The target is an Rrf2 family transcriptional regulator from Bacillota: MQLSSRFPVAVQILIIIAWCPEDVKVTSEALAVSVNTNPVLIRRIMGYLKKAGLIAISSGTGGAKLTRSTEEITLLAVYRAVELTDQHALFGLHAHPNAYCPIGCRINDVLRPPLEEARNALEGSLAKVTIQELLSSFPPFDYAILKHLKL

The starting design is a 74-residue minibinder: SSMSRAFRALLSMLAYAYRMIREGVSERAVRQFMAFVRALAEGSGLSPEERRALRRQFRNLRRALREQRRRQQQ

Here is the predicted structure of the unmutated complex.
């Protein structure tokens, strides 16, 4: 089953964790506010990211930390963590085409190469983008910002 | 008195909100970011003194947003 919002929400979660200082506890409640969705969905996605080894979650407090550098986390790794994807899941092929039909007997063999090429192109594109590259589009966190504002 | 590292980080996050206001970022976006920072603060185990200091900054930010709205309506 495809969850249409899982992937972009997972990327946002990782960017927020990476952007926040390590001294701040990034909880599912805070993430839910930033994403503007319910915490149950956030916790489910965090579970997928933990299972994939992309985050660790502190027991008792629920704060999340990255387990790898942002340069090592590709969008492909995130996609695989939160989408139920195997090499054939993106495009479902008929399991039992009609073997006696000239079209049906060959349709899977005819369709498989172009569909695999499409899947490889998608995965190839996602593999080229890291969380670090996305994070660089946001102003970096800077403790010194307080010096420039009288608070 | 000594500030925790979490408090300094949260205060620095609120400084980003002040900059957003100064740069003309929409009130909706500023309020959403403020709500995010408030949620982080609630999870961070701050002292009562630190909580009072952050509450003052949230009040100041709300005042700054009202002033921004007033100027945009003139």
């Amino acid at each position: 089953m495809q969850l249409s919002s899982r992937f972009p929400v997972a990327v946002q979660i990782l960017i927020i964790i990476a952007w926040c200082p390590e001294d701040v506890k990034v909880t599912s409640e805070a993430l839910a506010v930033s994403v503007n969705t319910n915490p149950v969905l956030i916790r489910r996605i965090m579970g997928y990211l933990k299972k994939a080894g992309l985050i660790a979650i502190s027991s008792g407090t629920g704060g999340a930390k990255l387990t790898r550098s942002t340069e090592e986390i590709t969008l492909l790794a995130v996609y695989r963590a939160v989408e139920l994807t195997d090499q054939h899941a993106l495009f479902g092929l008929h399991a039992h085409p009609n073997a006696y039909c000239p079209i049906g007997c060959r349709i899977n063999d005819v369709l498989r190469p172009p569909l695999e090429e499409a899947r490889n192109a998608l995965e190839g594109s996602l593999a080229k983008v890291t969380i670090q590259e996305l994070l660089s589009s946001f102003p970096p966190f800077d403790y010194a910002i307080l010096k420039h504002l009288k608070l | 008195s000594s500030m925790s590292r979490a408090f300094r980080a949260l205060l620095s996050m609120l400084a980003y909100a002040y900059r957003m206001i100064r740069e003309g970022v929409s009130e909706r976006a500023v309020r959403q970011f403020m709500a995010f920072v408030r949620a982080l603060a609630e999870g961070s185990g701050l002292s009562p003194e630190e909580r009072r200091a952050l509450r003052r900054q949230f009040r100041n930010l709300r005042r700054a947003l009202r002033e921004q709205r007033r100027r945009q309506q003139q």

The site joins two stretches of the target, Ile16 to Ser34 and Pro139 to Leu151. The binder's first helix lies across target Trp19, Phe141, Tyr143 and Ile145, while its second covers target Ile16, Val24, Val26 and Ala30. All structures and outcomes here are computed predictions about the interface, not measurements. Each variant is made from the reference, the best binder so far, and compared with it.

## Met13Ser

What happens when Met13Ser shortens a binder side chain that rests on target Trp19 and Phe141?

The modelled interaction gets much weaker. Serine touches only Phe141, and binder Tyr16 loses its hydrogen bonds to the target backbone. A small polar group probably cannot fill the space between these aromatic rings.

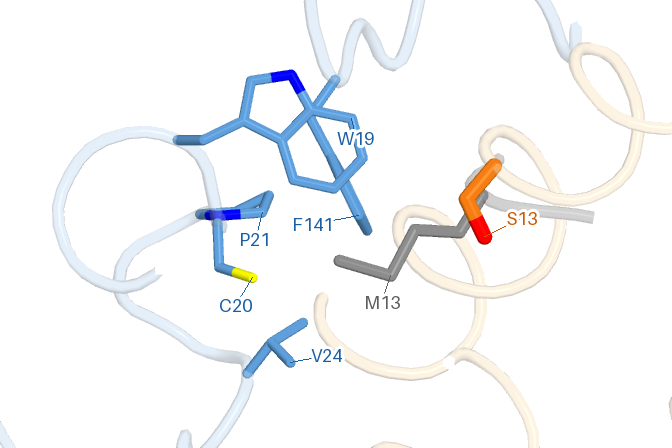
Met13Ser is shown with the old side chain gray, the new one orange, and target residues including Trp19 and Phe141 blue. Here and below, any dashes link polar atoms that lie close in one sampled model; the text counts only contacts that most of the models share.

## Arg5His, Ser12Asp, Arg19Leu, Ala35Leu

Binder Arg5 forms a salt bridge with target Asp23, and Ser12 meets target Phe141. Binder Arg19 grazes target Ile145 and Leu149, as Ala35 does target Val33. How do Arg5His, Ser12Asp, Arg19Leu and Ala35Leu fare together?

The variant underperforms in silico. His5 still touches Asp23 but without the salt bridge, and Asp12 puts a charge against Phe141. Either could be costly, though neither is isolated here.

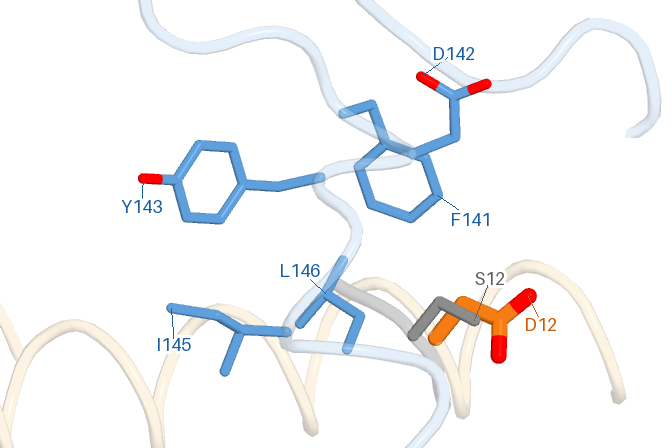
Ser12Asp is shown near target Phe141, Asp142 and Tyr143.

## Met13Trp

What does Met13Trp do where the binder's methionine meets target Trp19 and Phe141?

It comes out far behind in the prediction. Tryptophan keeps those partners and adds target Cys20, Pro21 and Val24, but binder Arg5 loses its salt bridge and binder Leu10 leaves Val24. The bulky ring may push its helix out of position.

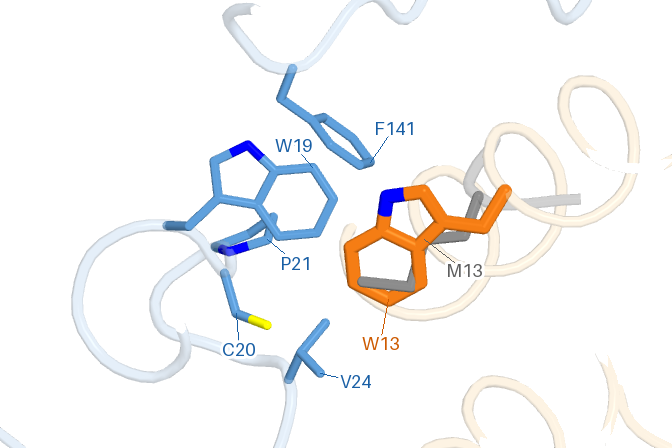
Met13Trp appears among target Trp19, Pro21, Val24 and Phe141.

## Ala9Leu

Binder Ala9 sits against target Pro21 and Tyr143. What follows from Ala9Leu?

The variant is predicted to bind more weakly. Leucine touches target Trp19, Pro21 and Phe141 but not Tyr143, and the salt bridge to target Asp23 disappears. The added bulk seems to shift the first helix.

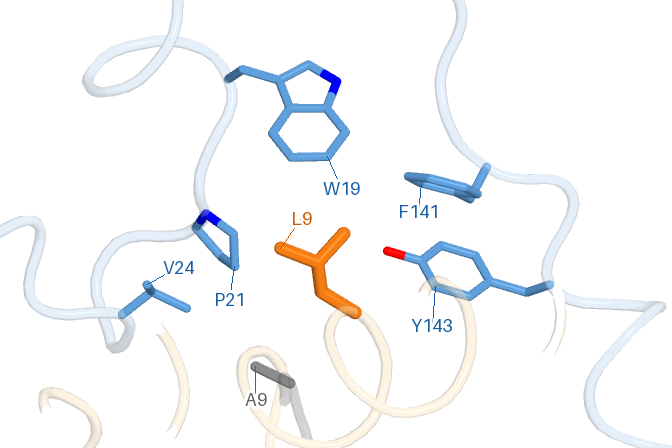
Ala9Leu is drawn with target Trp19, Pro21, Phe141 and Tyr143.

## Ser44Asn

Ser44, in a binder loop, only brushes target Val24 and Lys25. What comes of Ser44Asn?

It outperforms the starting design in silico and becomes the reference. Asparagine settles against both residues and hydrogen-bonds to the Lys25 backbone. This anchor probably outweighs the contacts lost along the first helix.

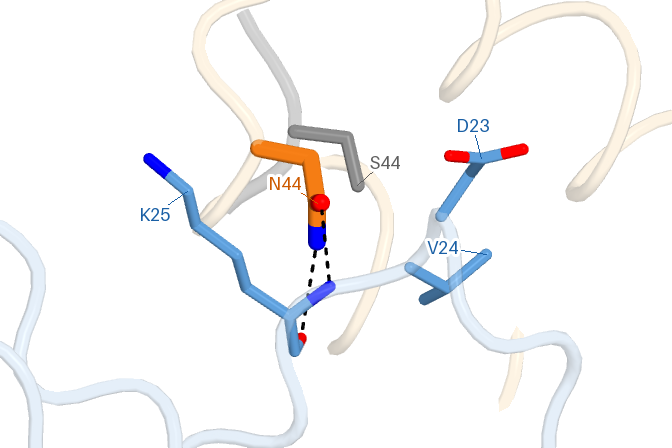
Ser44Asn is shown beside target Asp23, Val24 and Lys25.

## Leu40Tyr

How does Leu40Tyr affect the binder's second helix, where leucine nestles against target Val24, Val26 and Ala30?

The predicted effect is strongly negative. The binder cannot be placed reliably, so its new contacts are unknown. A large ring with a polar hydroxyl may fit this nonpolar patch poorly.

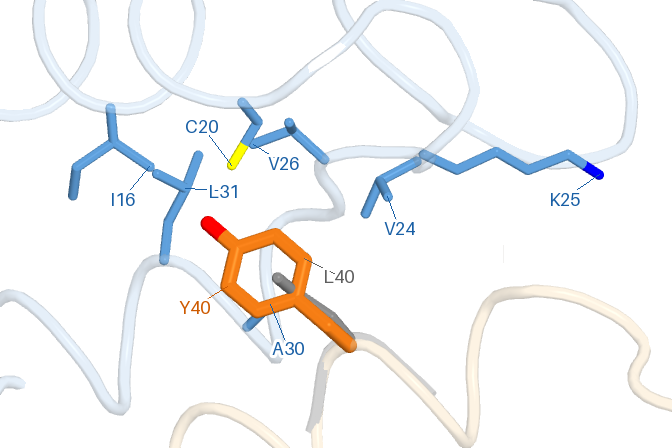
Leu40Tyr appears with target Val24, Val26 and Ala30.

## Ser2Asn, Tyr16Arg, Arg19Met, Gly45Asp

Binder Tyr16 lies on target Trp19, Pro139 and Phe141, and binder Arg19 on target Ile145, while the binder's Ser2 and Gly45 have no lasting partner. What do Ser2Asn, Tyr16Arg, Arg19Met and Gly45Asp do together?

The modelled interaction gets stronger, and all four mutations join Asn44 in the reference. Met19 keeps the Ile145 contact, Arg16 only skims target Pro139, Pro140 and Ile145, and Asn2 and Asp45 remain unengaged. Methionine may suit the nonpolar isoleucine better, but the contacts do not clearly explain the gain, and no single mutation can be credited.

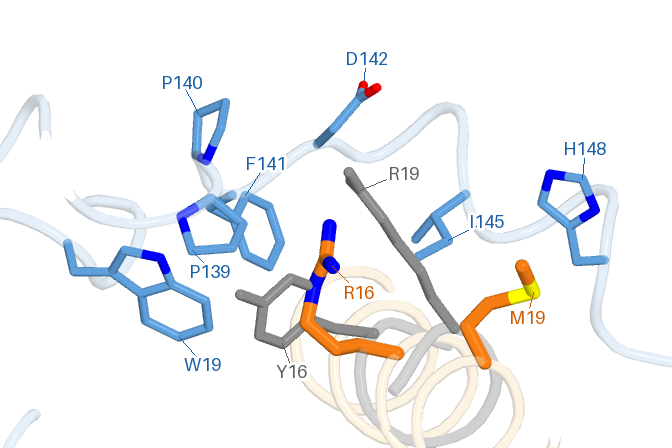
Tyr16Arg and Arg19Met are shown near target Trp19, Pro139, Phe141 and Ile145.

## Arg5His

Binder Arg5 now touches target Asp23 without a salt bridge. What does Arg5His do alone?

The prediction is essentially unchanged, and the reference keeps arginine. Histidine also touches Asp23, suggesting that this contact does not need arginine's charge in the current design.

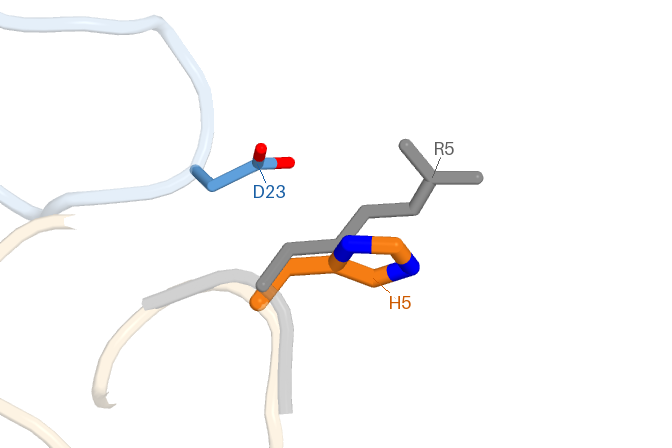
Arg5His is drawn beside target Asp23.

## Arg16Val

What happens when Arg16Val replaces a binder residue in light contact with target Pro139, Pro140 and Ile145?

The variant is predicted to bind much more weakly. Valine retains only a glancing contact with Ile145, a small change for so large an effect. Arginine's reach or charge may matter, as may valine's poorer fit to a helix.

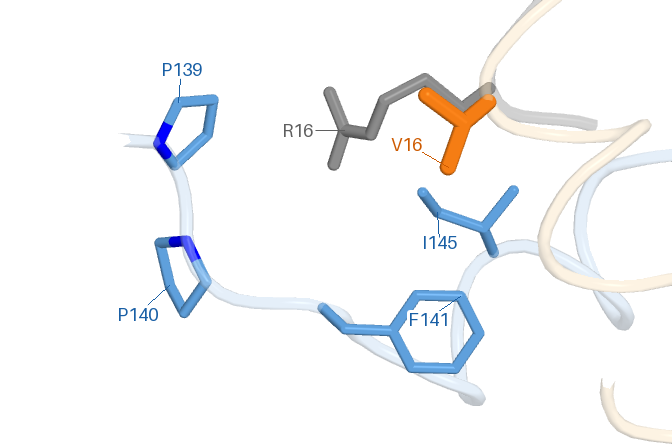
Arg16Val appears near target Pro139, Pro140 and Ile145.

## Ser12Leu, Ala15Arg, Phe36Leu, Ala39Val

On the binder's first helix, Ser12 meets target Phe141, and Ala15 meets target Ile145 and Leu149. On its second, Phe36 spans target Ile16, Ala30 and Ser34, and Ala39 shares Ala30. How do Ser12Leu, Ala15Arg, Phe36Leu and Ala39Val fare?

Together they come out far behind in the prediction. Leu12 and Val39 gain partners, but Leu36 keeps only Ala30, and Arg15 brings a charge to the same nonpolar pair that alanine touched. The lost ring and the added charge are both plausible causes.

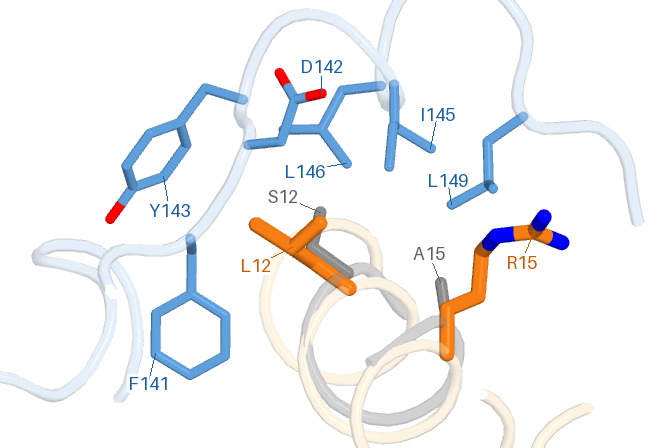
Ser12Leu and Ala15Arg are shown with target Phe141, Tyr143, Ile145 and Leu149.

## Met13Asn

What does Met13Asn change at the binder's contact with target Trp19 and Phe141?

The variant underperforms by a wide margin in silico. Asparagine reaches only Phe141, and a new salt bridge between binder Asp45 and target Lys25 does not compensate. Like serine, asparagine is probably too short and polar here.

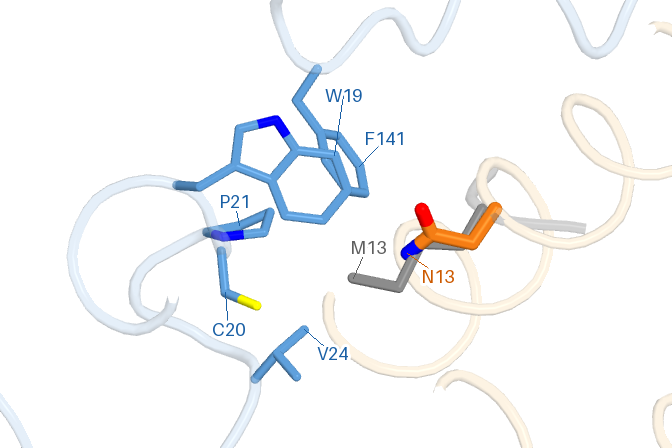
Met13Asn is drawn with target Trp19 and Phe141.

## Asn44Tyr

Binder Asn44 rests on target Val24 and Lys25 and hydrogen-bonds to the latter's backbone. What follows from Asn44Tyr?

The modelled interaction gets far weaker. Tyrosine keeps these contacts and adds a hydrogen bond to the backbone of target Asp23, so its own contacts do not explain the result. Binder Leu40 loses target Val26, hinting that the ring disturbs nearby packing.

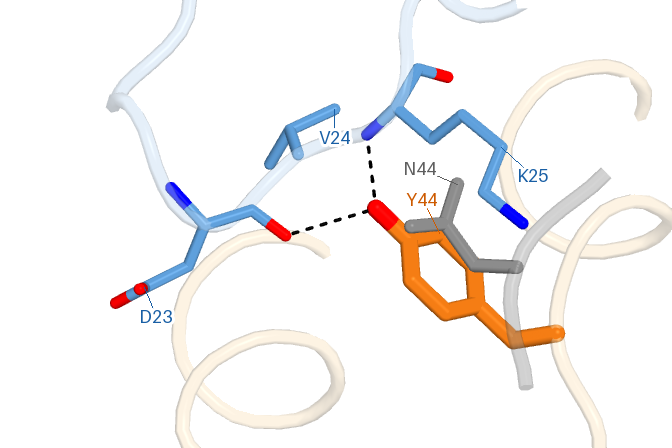
Asn44Tyr appears beside target Asp23, Val24 and Lys25.

## Leu40Phe

How does Leu40Phe fare where the binder's leucine meets target Val24, Val26 and Ala30?

The predicted effect is large and negative, although phenylalanine keeps those partners and adds target Cys20. Since this ring lacks tyrosine's hydroxyl, aromatic size or shape is the likelier problem in both variants.

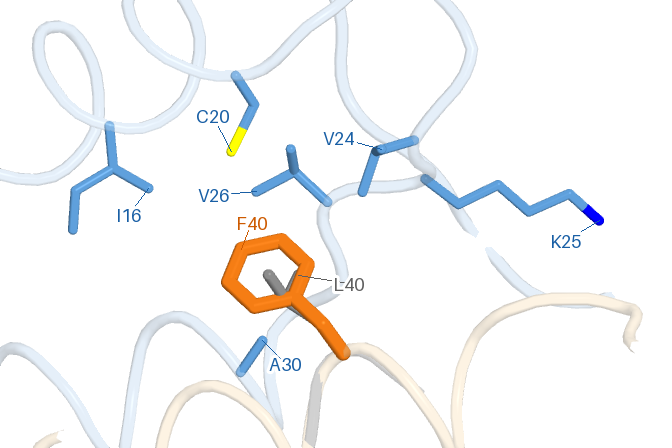
Leu40Phe is shown among target Cys20, Val24, Val26 and Ala30.

## Arg8Ile, Tyr18Leu, Met19Ala, Asn44Gln

Binder Arg8, Tyr18 and Met19 touch target Tyr143, Leu149 and Ile145, respectively, and binder Asn44 holds the backbone of target Lys25. What comes of Arg8Ile, Tyr18Leu, Met19Ala and Asn44Gln?

The variant comes out about level in the prediction and is not carried forward. Ile8 still meets Tyr143 and Gln44 preserves the hydrogen bond, while Leu18 and Ala19 make only faint contact. These positions may be tolerant, or gains and losses may cancel.

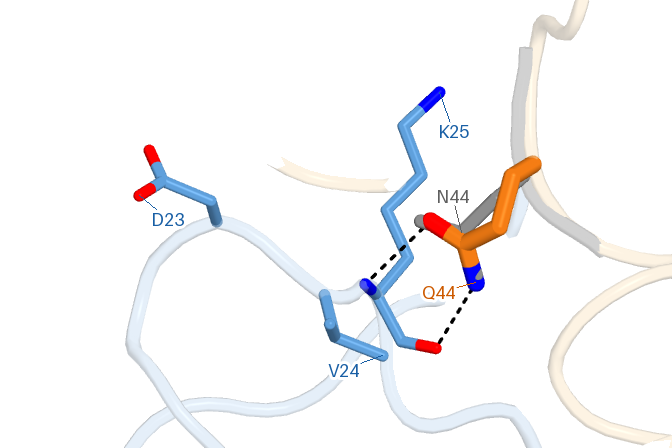
Asn44Gln is drawn near target Asp23, Val24 and Lys25.

## Arg5Tyr, Ala6Met, Ala35Leu, Phe36Tyr

Binder Arg5 touches target Asp23, and binder Phe36 covers target Ile16, Ala30 and Ser34. The binder's Ala6 grazes target Asp23 and Val24, and its Ala35 grazes target Val33. What do Arg5Tyr, Ala6Met, Ala35Leu and Phe36Tyr do?

The variant is predicted to bind far more weakly, and no dependable arrangement of the complex emerges. Burying a hydroxyl at position 36 or crowding position 6 could be responsible, but both are guesses.

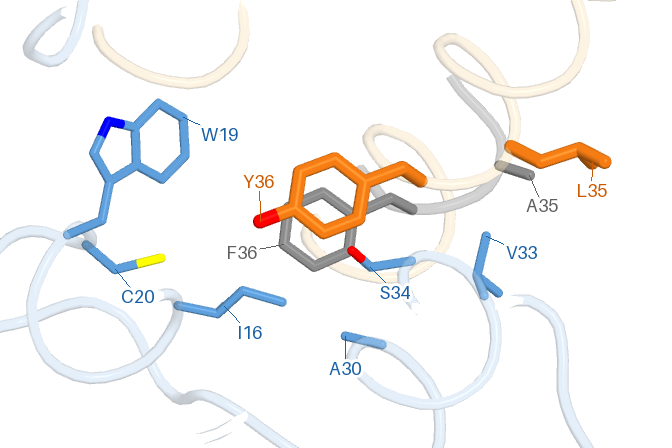
Phe36Tyr and Ala35Leu appear with target Ile16, Ala30, Val33 and Ser34.

## Arg5Lys, Met13Gln, Gly43Pro, Gln57Gly

Binder Arg5 meets target Asp23, and Met13 meets target Trp19 and Phe141. Binder Gly43 brushes target Lys25 and Thr27, and Gln57, on the third helix, touches target Leu149. How do Arg5Lys, Met13Gln, Gly43Pro and Gln57Gly fare?

They underperform heavily in silico. Lys5 keeps Asp23, and Pro43 rests on Thr27 while its backbone hydrogen-bonds to Lys25. However, Gln13 loses Trp19 and Gly57 loses Leu149. The result fits the other polar mutations at position 13, though the accompanying changes may contribute.

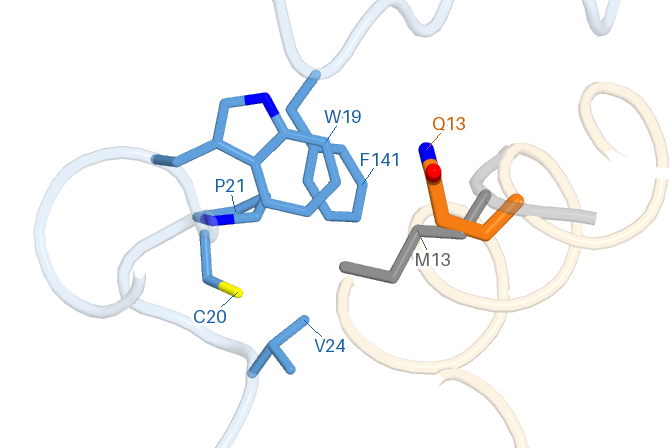
Met13Gln is shown near target Trp19 and Phe141.

## What does this target want from a binder?

The best design carries Ser2Asn, Tyr16Arg, Arg19Met, Ser44Asn and Gly45Asp, has a confidently modelled interface, and comes out far ahead of the start in the prediction: SNMSRAFRALLSMLARAYMMIREGVSERAVRQFMAFVRALAEGNDLSPEERRALRRQFRNLRRALREQRRRQQQ

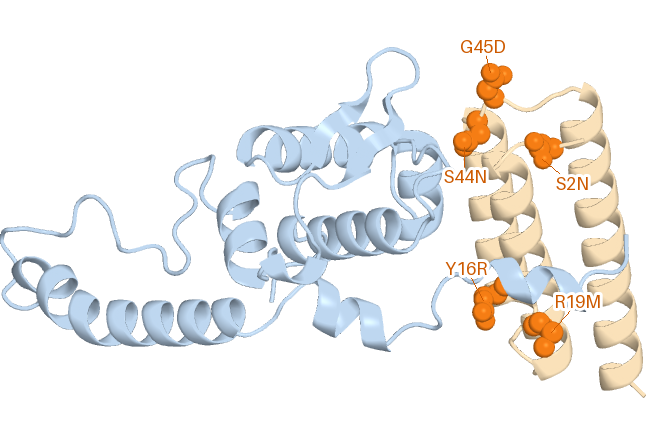
The final complex shows the target in pale blue and the binder in pale orange, with side chains that differ from the start as orange spheres.

The predictions favor nonpolar side chains of closely matched size: binder Met13 against target Trp19 and Phe141, and binder Leu40 against target Val24, Val26 and Ala30. They prefer alanine to leucine at binder position 9, and arginine to valine at 16. Binder Phe36 and Ala15 also look worth keeping, although they are only mutated alongside other residues.

At binder position 44, the predictions favor asparagine hydrogen-bonded to the backbone of target Lys25, and glutamine may serve too. They disfavor polar side chains or tryptophan at 13, aromatic rings at 40 and tyrosine at 44. Several of these larger residues touch more of the target yet weaken the modelled interaction, so fit appears to matter more than added contact.